# Editing a Nanobody Against a KTSC Domain-Containing Protein

The target is a KTSC domain-containing protein from Planococcaceae, and the binder is a nanobody.

Target sequence: MKLEHIKEILQTVSFYNTVDITQTFSKEDTDHIIVKSVKNTGVLQMTFIQTGQVVFYQSIDQAAEAVEGNLNSSTLM

Starting nanobody: QVQLQESGGGLVQAGGSLRLSCAASGSTSSIISYGWYRQAPGKEREFVAAIFRYIPPIYADSVKGRFTISRDNAKNTVYLQMNSLKPEDTAVYYCAVRLRYRVGVLYWGQGTQVTVSS

Folding the sequences together gives this model.
Amino acid sequence: MKLEHIKEILQTVSFYNTVDITQTFSKEDTDHIIVKSVKNTGVLQMTFIQTGQVVFYQSIDQAAEAVEGNLNSSTLM
Amino acid sequence: QVQLQESGGGLVQAGGSLRLSCAASGSTSSIISYGWYRQAPGKEREFVAAIFRYIPPIYADSVKGRFTISRDNAKNTVYLQMNSLKPEDTAVYYCAVRLRYRVGVLYWGQGTQVTVSS
Repeated sequence: MKLEHIKEILQTVSFYNTVDITQTFSKEDTDHIIVKSVKNTGVLQMTFIQTGQVVFYQSIDQAAEAVEGNLNSSTLM
Repeated sequence: QVQLQESGGGLVQAGGSLRLSCAASGSTSSIISYGWYRQAPGKEREFVAAIFRYIPPIYADSVKGRFTISRDNAKNTVYLQMNSLKPEDTAVYYCAVRLRYRVGVLYWGQGTQVTVSS
């Protein structure tokens, strides 16, 4: 998935923060990241499924880099 | 420059259906999402539905199951199919778009009146 597409998805979740959007990012049909907006804010809440870690991002660019970095990591390499 | 032209509004009895259209022209490749909003007299404009490039459409709770947003990419046109209409759906309906280079701002159409009689 291209970084531009990740940014657009995250911008959308942040913009529509009064509606319950839950977006999942997957790698090879396995869910890796769940993202939603903190209601009535533009803050992104990201759950990294493999570790259970929850991180909050105010920056779309930082959130998008975290998504791309997670999806590009490989257990075979 | 993007121009929006809405159509399909009108008078309908409760339980009836209408389909709204929003035709976009100009720099349409810059559009990243289309949305429908509505405003009843004396009330604030409220979100109805939106359609995106990479995620599923979303709906306000008050219209889920009754309204469907869709697009025809060849025509640069977005539709709002409104079924099982109620008097509470009476409002001016606005098409709005988000543009790639100004994602925090909505660009609005002129609005089309929908009136649902009892």

Structures and binding changes alike are computed by a model that judges predicted interfaces; nothing here is measured. Residues are numbered sequentially along each chain.

## Y54R

The first design replaces Y54, in the nanobody's CDR2, with arginine, trading an aromatic side chain for a positively charged one. Once Y54R is made, the interaction with the target is predicted to be undermined, so the starting nanobody remains the baseline.

In the baseline, Y54 hydrogen-bonds to the target's H5 and lies against H5, E8 and I9, all on a helix. R54 keeps the hydrogen bond and the contacts with H5 and I9, and adds a salt bridge with E8. Binder residue S33 also gains a hydrogen bond to the target's Y16. One possible reason for the loss is that E8 already pairs with the binder's R53, so a second arginine crowds like charges together.

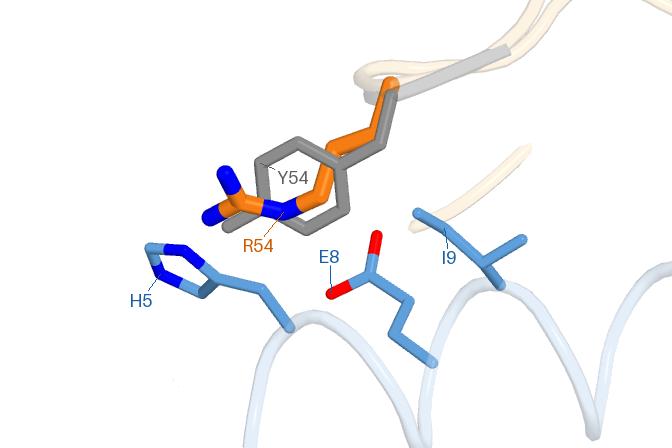
Close-up of Y54R, with the old side chain in gray, the new one in orange and target residues H5, E8 and I9 in blue. In every panel, a dashed line is a polar contact in that particular model; the text goes by what most predictions agree on, which may be fewer bonds.

## F52P

This design replaces F52, also in CDR2, with proline, which is smaller and not aromatic. I'd call F52P a predicted winner for binding the target, and it becomes the new baseline.

F52 sits against the target's T12 and Y16. P52 keeps T12 but gives up Y16, while the binder's S33 gains a hydrogen bond to Y16. That bond also appears with Y54R, which is predicted to bind worse, so it cannot settle the matter. The contacts leave the gain largely unexplained; they show only that a large aromatic ring is not needed here.

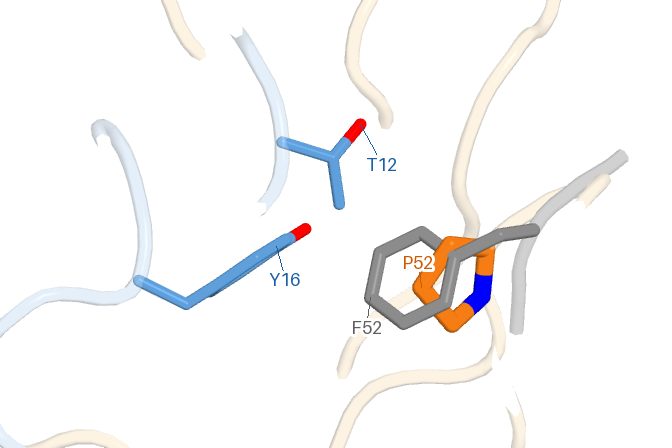
Close-up of F52P, with target residues T12 and Y16.

## A50Y

Here A50, a small CDR2 residue, is replaced with the much larger, aromatic tyrosine. Binding by the A50Y variant is predicted to trail that of the baseline by a wide margin, and the edit is dropped.

A50 makes a modest contact with the target's Y16. With tyrosine in its place, the model cannot settle on a trustworthy placement for the new side chain, so there is no reliable contact to compare. The likeliest reason is size: alanine fits close to Y16, and a bulky ring probably does not.

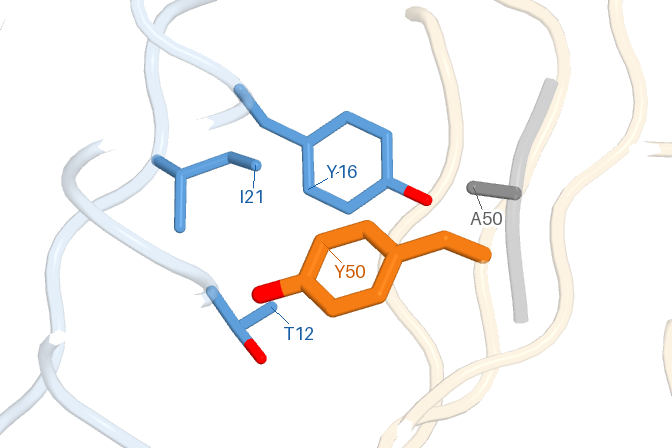
Close-up of A50Y, with target residues T12, Y16 and I21.

## S33A

This design replaces S33, in CDR1, with alanine, which is similar in size but lacks the hydroxyl group. Once S33A is made, the interaction with the target is predicted to be preserved as in the baseline, which stays in place.

S33 hydrogen-bonds to the target's Y16. A33 cannot, and is left with only a marginal contact with the same residue. Since the predicted binding hardly moves, that hydrogen bond probably contributes little.

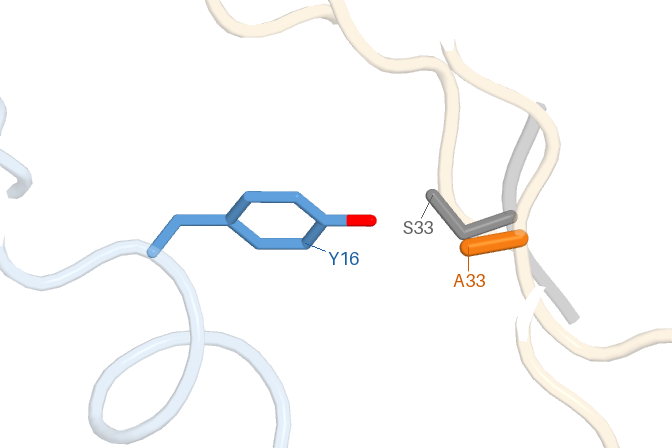
Close-up of S33A, with target residue Y16.

## G104S

G104, in CDR3, is replaced with serine, a small step up in size and polarity. I'd call G104S neutral for binding the target, as far as the model can predict, and the baseline does not change.

Both G104 and S104 do no more than brush the target's F15. With so little contact before or after, a small side chain here has little to gain or lose.

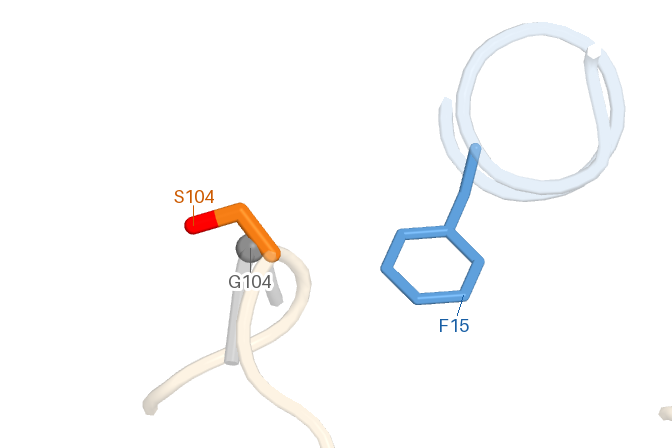
Close-up of G104S, with target residue F15.

## V103I

V103, next door in CDR3, is replaced with isoleucine, a slightly larger side chain that is just as hydrophobic. Binding by the V103I variant is predicted to resemble that of the baseline, which is kept.

V103 rests against the target's Q11, and I103 does the same. The two side chains are close in size and character, which probably explains the similar result.

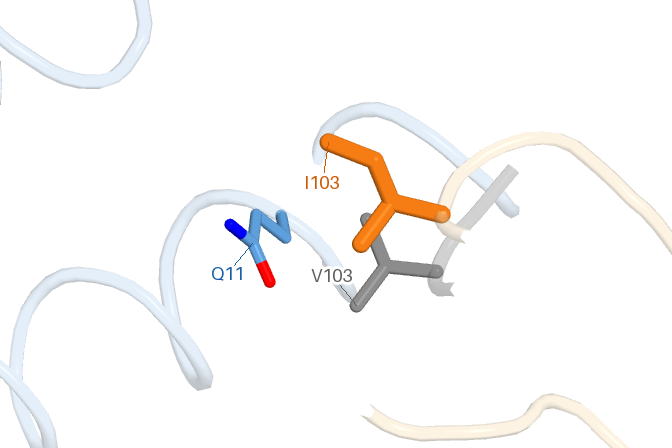
Close-up of V103I, with target residue Q11.

## Y54F, G104Y and L106F

This design makes three replacements together: Y54F in CDR2, which removes a hydroxyl group, and G104Y and L106F in CDR3, which both bring in aromatic rings. Once all three are made, the interaction with the target is predicted to be badly undermined, and none is carried forward.

F54 keeps the contacts Y54 has in the baseline, with the target's H5, E8 and I9. F106, like L106, touches F15. Y104 finds no lasting contact with the target, and the binder's R98 loses its contact with Y16. The added bulk in CDR3 may be disturbing R98, but the three edits cannot be separated.

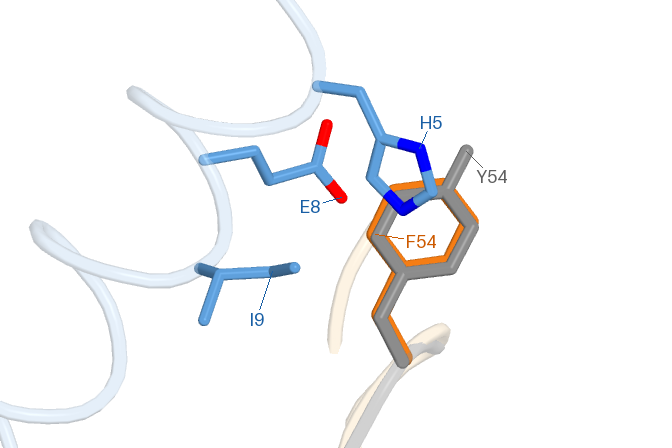
Close-up of Y54F, with target residues H5, E8 and I9.

## R98Y

R98, in CDR3, is replaced with tyrosine, giving up a positive charge for an aromatic ring. I'd call R98Y a predicted loser for binding the target, and the baseline stands.

R98 hydrogen-bonds to the target's T12 and also lies against F15 and Y16. Y98 keeps F15 and picks up Q11, but loses the hydrogen bond and Y16. Other binder residues gain contacts: I32 with Q11, S33 with Y16 and R53 with E8. These do not appear to make up for the loss of arginine's polar link to T12.

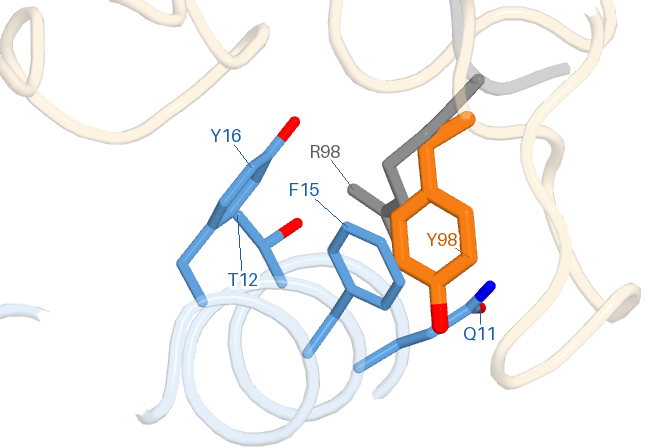
Close-up of R98Y, with target residues Q11, T12, F15 and Y16.

## S33K, R98P and V103L

Three replacements arrive together: S33K in CDR1, adding a long, charged side chain, and R98P and V103L in CDR3. Binding by this variant is predicted to trail that of the baseline by a wide margin, so all three are set aside.

In the baseline, S33 hydrogen-bonds to the target's Y16, R98 engages T12, F15 and Y16, and V103 touches Q11. The model gives no dependable position for any of the three new side chains. Proline cannot replace arginine's hydrogen bond to T12, which may be part of the problem, but the trio does not reveal how much each edit matters.

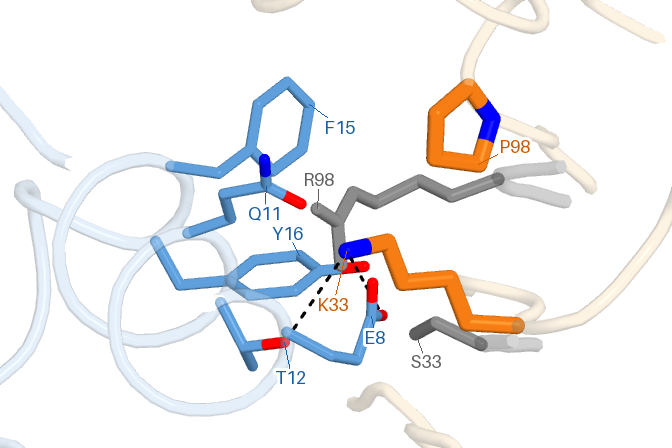
Close-up of R98P and S33K, with target residues E8, Q11, T12, F15 and Y16.

## V103P

V103 is now replaced with proline, a compact residue that stiffens the chain. Once V103P is made, the interaction with the target is predicted to be strengthened, and this design becomes the baseline, carrying F52P and V103P.

P103 still touches the target's Q11, as V103 does. The visible change is nearby, where the binder's R98 gains a contact with T12 alongside its hydrogen bond. A stiffer loop may help hold R98 in place, though the contacts alone do not prove it.

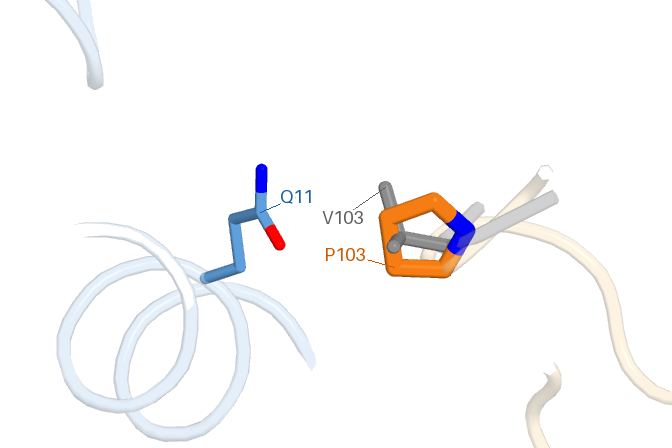
Close-up of V103P, with target residue Q11.

## Y59K, R98F and L106R

This design combines Y59K in CDR2 with R98F and L106R in CDR3, moving positive charge to two positions and away from a third. I'd call the combination a heavy loser for binding the target, by the model's prediction, and the baseline is unchanged.

K59, like Y59, only grazes the target's V19. F98 touches Q11 and F15 but loses R98's hydrogen bond to T12 and its contacts with T12 and Y16. R106 stays against F15, as L106 does. Elsewhere in the binder, R53 touches E8 and R100 forms a salt bridge with it, while P103 loses Q11. Losing the polar link to T12 is a plausible cause, but the edits are not isolated.

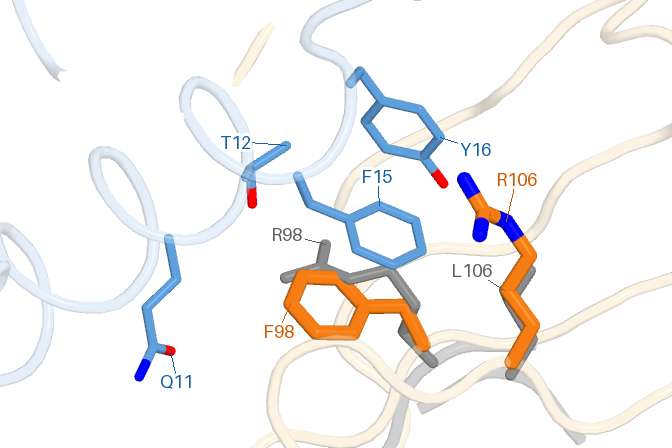
Close-up of R98F and L106R, with target residues Q11, T12, F15 and Y16.

## R53K

R53, in CDR2, is replaced with lysine, which keeps the positive charge on a differently shaped side chain. Binding by the R53K variant is predicted to trail that of the baseline, so R53 stays.

R53 forms a salt bridge with the target's E8, whereas K53 scarcely reaches that residue. The binder's R100 forms a salt bridge with E8 instead, yet this does not seem to compensate. Charge alone is apparently not enough; arginine's larger charged group probably suits this position better.

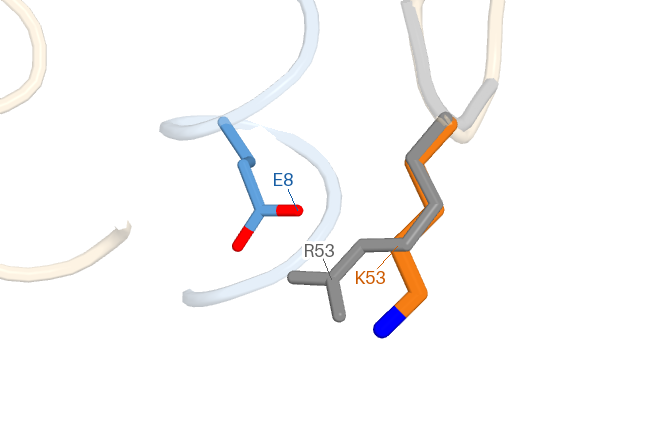
Close-up of R53K, with target residue E8.

## G104S, on the current baseline

The same G104S replacement in CDR3 is now made on a baseline that contains P52 and P103. Once G104S is made, the interaction with the target is again predicted to be preserved as in the baseline, which is retained.

As before, glycine and serine both make only a passing contact with the target's F15. The small difference in size seems to matter little in either setting.

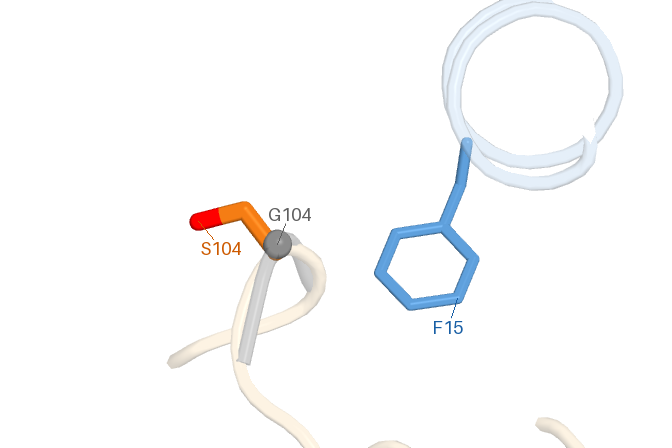
Close-up of G104S on the current baseline, with target residue F15.

## I55Y

I55, in CDR2, is replaced with tyrosine, which is larger, aromatic and able to hydrogen-bond. I'd call I55Y a predicted loser for binding the target, and it is not kept.

I55 sits against the target's I9 and T12. Y55 keeps both, adds Q23 and hydrogen-bonds to the backbone of T22. Around it, however, the binder's Y54 loses I9, and R98 gives up its hydrogen bond and contact with T12, hydrogen-bonding to Y16 instead. P103 gains F15. The larger side chain probably makes its own contacts at its neighbors' expense.

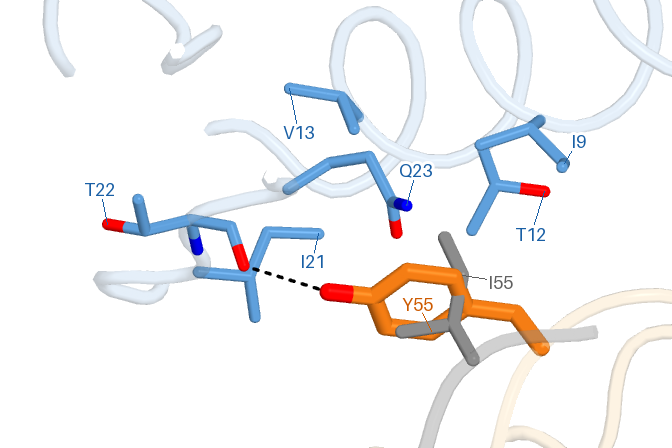
Close-up of I55Y, with target residues I9, T12, V13, I21, T22 and Q23.

## I55G

The same position now goes the other way, with I55 replaced by glycine, which has no side chain beyond a hydrogen. Binding by the I55G variant is predicted to trail that of the baseline, and I55 remains.

G55 holds no lasting contact with the target, so I55's contacts with I9 and T12 disappear. The binder's I58 also loses V19, and R98 loses its contact with T12. The simplest inference is that this position needs a side chain to fill the space.

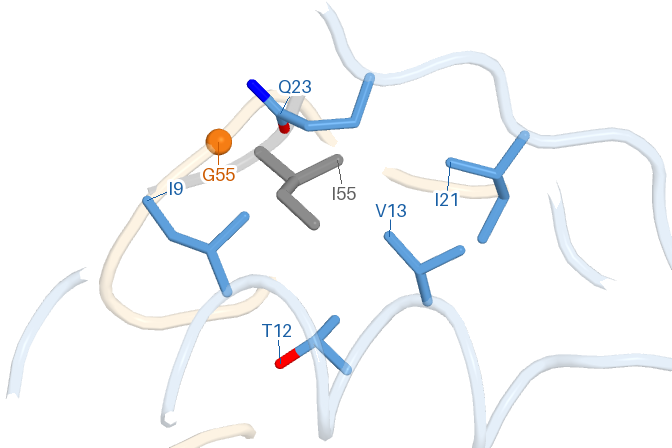
Close-up of I55G, with target residues I9, T12, V13, I21 and Q23.

## Y54L, I55Q and Y101D

Three replacements come together: Y54L and I55Q in CDR2, and Y101D in CDR3. They bring in a smaller hydrophobic residue, a polar one and a negatively charged one. Once they are made, the interaction with the target is predicted to be strengthened, and all three join the baseline.

L54 keeps Y54's contacts with the target's H5, E8 and I9. Q55 keeps I55's contacts with I9 and T12, and adds hydrogen bonds to the backbone of I9 and to Q23. Position 101 has no steady target contact before or after, and the binder's R98 loses its contact with T12 but not its hydrogen bond. Q55's added polar links are a plausible source of the gain, though no variant separates the three edits.

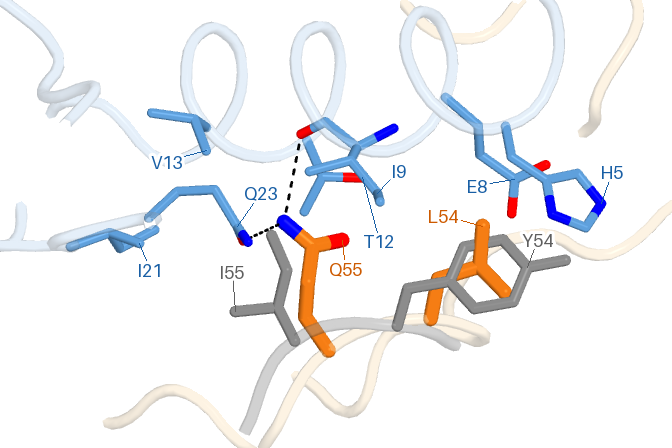
Close-up of I55Q and Y54L, with target residues H5, E8, I9, T12, V13, I21 and Q23.

## A50L

A50 in CDR2 is replaced with leucine, larger than alanine but not aromatic. I'd call A50L a heavy loser for binding the target, again as a prediction, and alanine stays.

L50 still touches the target's Y16, as A50 does. The losses are in the binder residues around it: S33 loses its hydrogen bond to Y16, Q55 its hydrogen bond to the backbone of I9, and I58 its contact with Y16. As with A50Y, excess size is the likely reason.

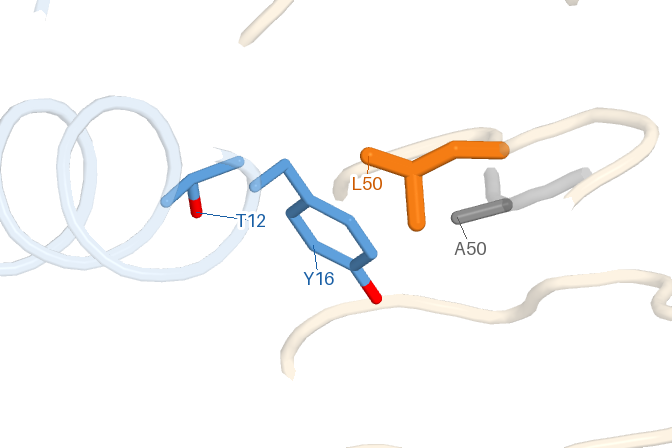
Close-up of A50L, with target residues T12 and Y16.

## S33V, A50V and R98G

This design combines S33V in CDR1, A50V in CDR2 and R98G in CDR3, enlarging two small residues and stripping a large one. Binding by this variant is predicted to trail that of the baseline by a wide margin, and nothing is carried forward.

In the baseline, S33 hydrogen-bonds to the target's Y16, A50 touches Y16, and R98 hydrogen-bonds to T12 and lies against F15 and Y16. None of the three replacements has a reliable predicted position. Glycine cannot supply arginine's side-chain contacts, and valine adds bulk at position 50; either could contribute, but their shares are unknown.

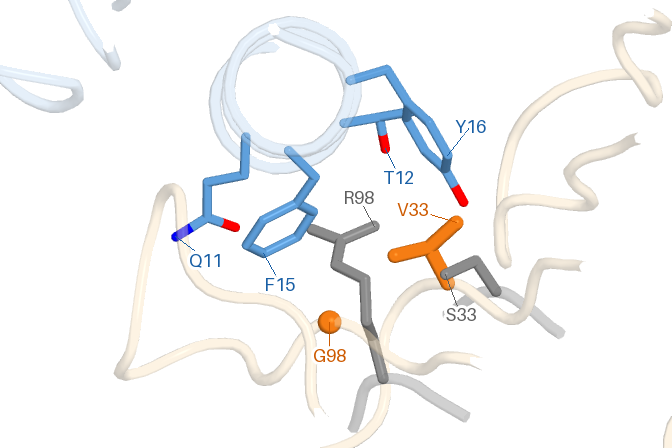
Close-up of R98G and S33V, with target residues Q11, T12, F15 and Y16.

## Y59H

Y59, in CDR2, is replaced with histidine, a smaller and more polar ring. Once Y59H is made, the interaction with the target is predicted to be preserved as in the baseline, which stands.

Y59 and H59 both lie at the fringe of the interface, barely meeting the target's V19. A side chain with so little contact probably has little influence.

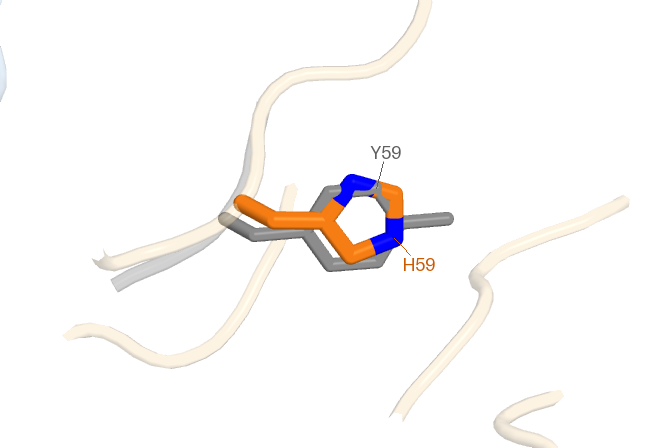
Close-up of Y59H, where no target residue is close enough to be drawn.

## The overall best design

The best design carries F52P, V103P, Y54L, I55Q and Y101D, and is predicted to bind far better than the starting nanobody.

Final nanobody: QVQLQESGGGLVQAGGSLRLSCAASGSTSSIISYGWYRQAPGKEREFVAAIPRLQPPIYADSVKGRFTISRDNAKNTVYLQMNSLKPEDTAVYYCAVRLRDRPGVLYWGQGTQVTVSS

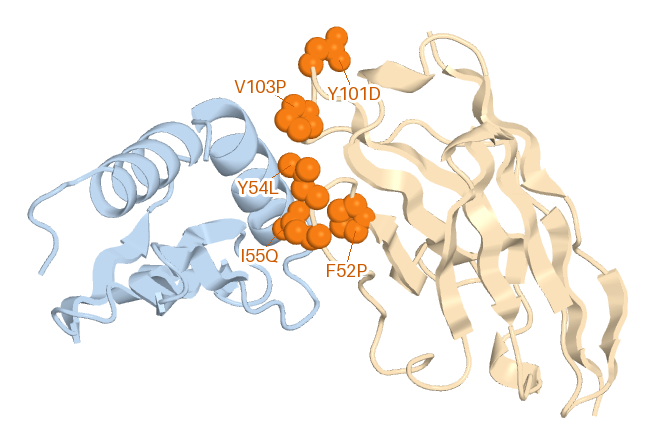
The whole final complex, with the target in pale blue, the binder in pale orange and the side chains that differ from the start as orange spheres.

## What this target wants from a binder

The predictions favor a compact CDR2 surface against the target's helix and the nearby Y16. Position 50 should stay small: tyrosine and leucine each cost a great deal, and valine appears in a losing combination. Position 52 favors proline over phenylalanine.

Position 53 favors arginine, paired with the target's E8; lysine is a poor substitute. Position 54 should touch H5, E8 and I9 without adding another positive charge. Leucine does this in a winning combination, though its own share is unproven. Position 55 needs a side chain of moderate size, since glycine and tyrosine both lose. Glutamine, which can also hydrogen-bond to the target, looks promising with the same caveat.

In CDR3, arginine at position 98 is worth protecting for its hydrogen bond to T12 and its contacts with F15 and Y16. Tyrosine loses on its own, and phenylalanine, proline and glycine appear only in losing groups. Position 103 favors proline beside Q11, while isoleucine merely matches valine. Leucine at 106 sits well against F15, and its replacements have been tried only in losing groups.

Some positions are more forgiving. Alanine at 33, serine at 104 and histidine at 59 change little, although larger or charged residues there appear in losing combinations. Above all, the predictions advise against bulk at position 50 and against giving up the arginines at 53 and 98.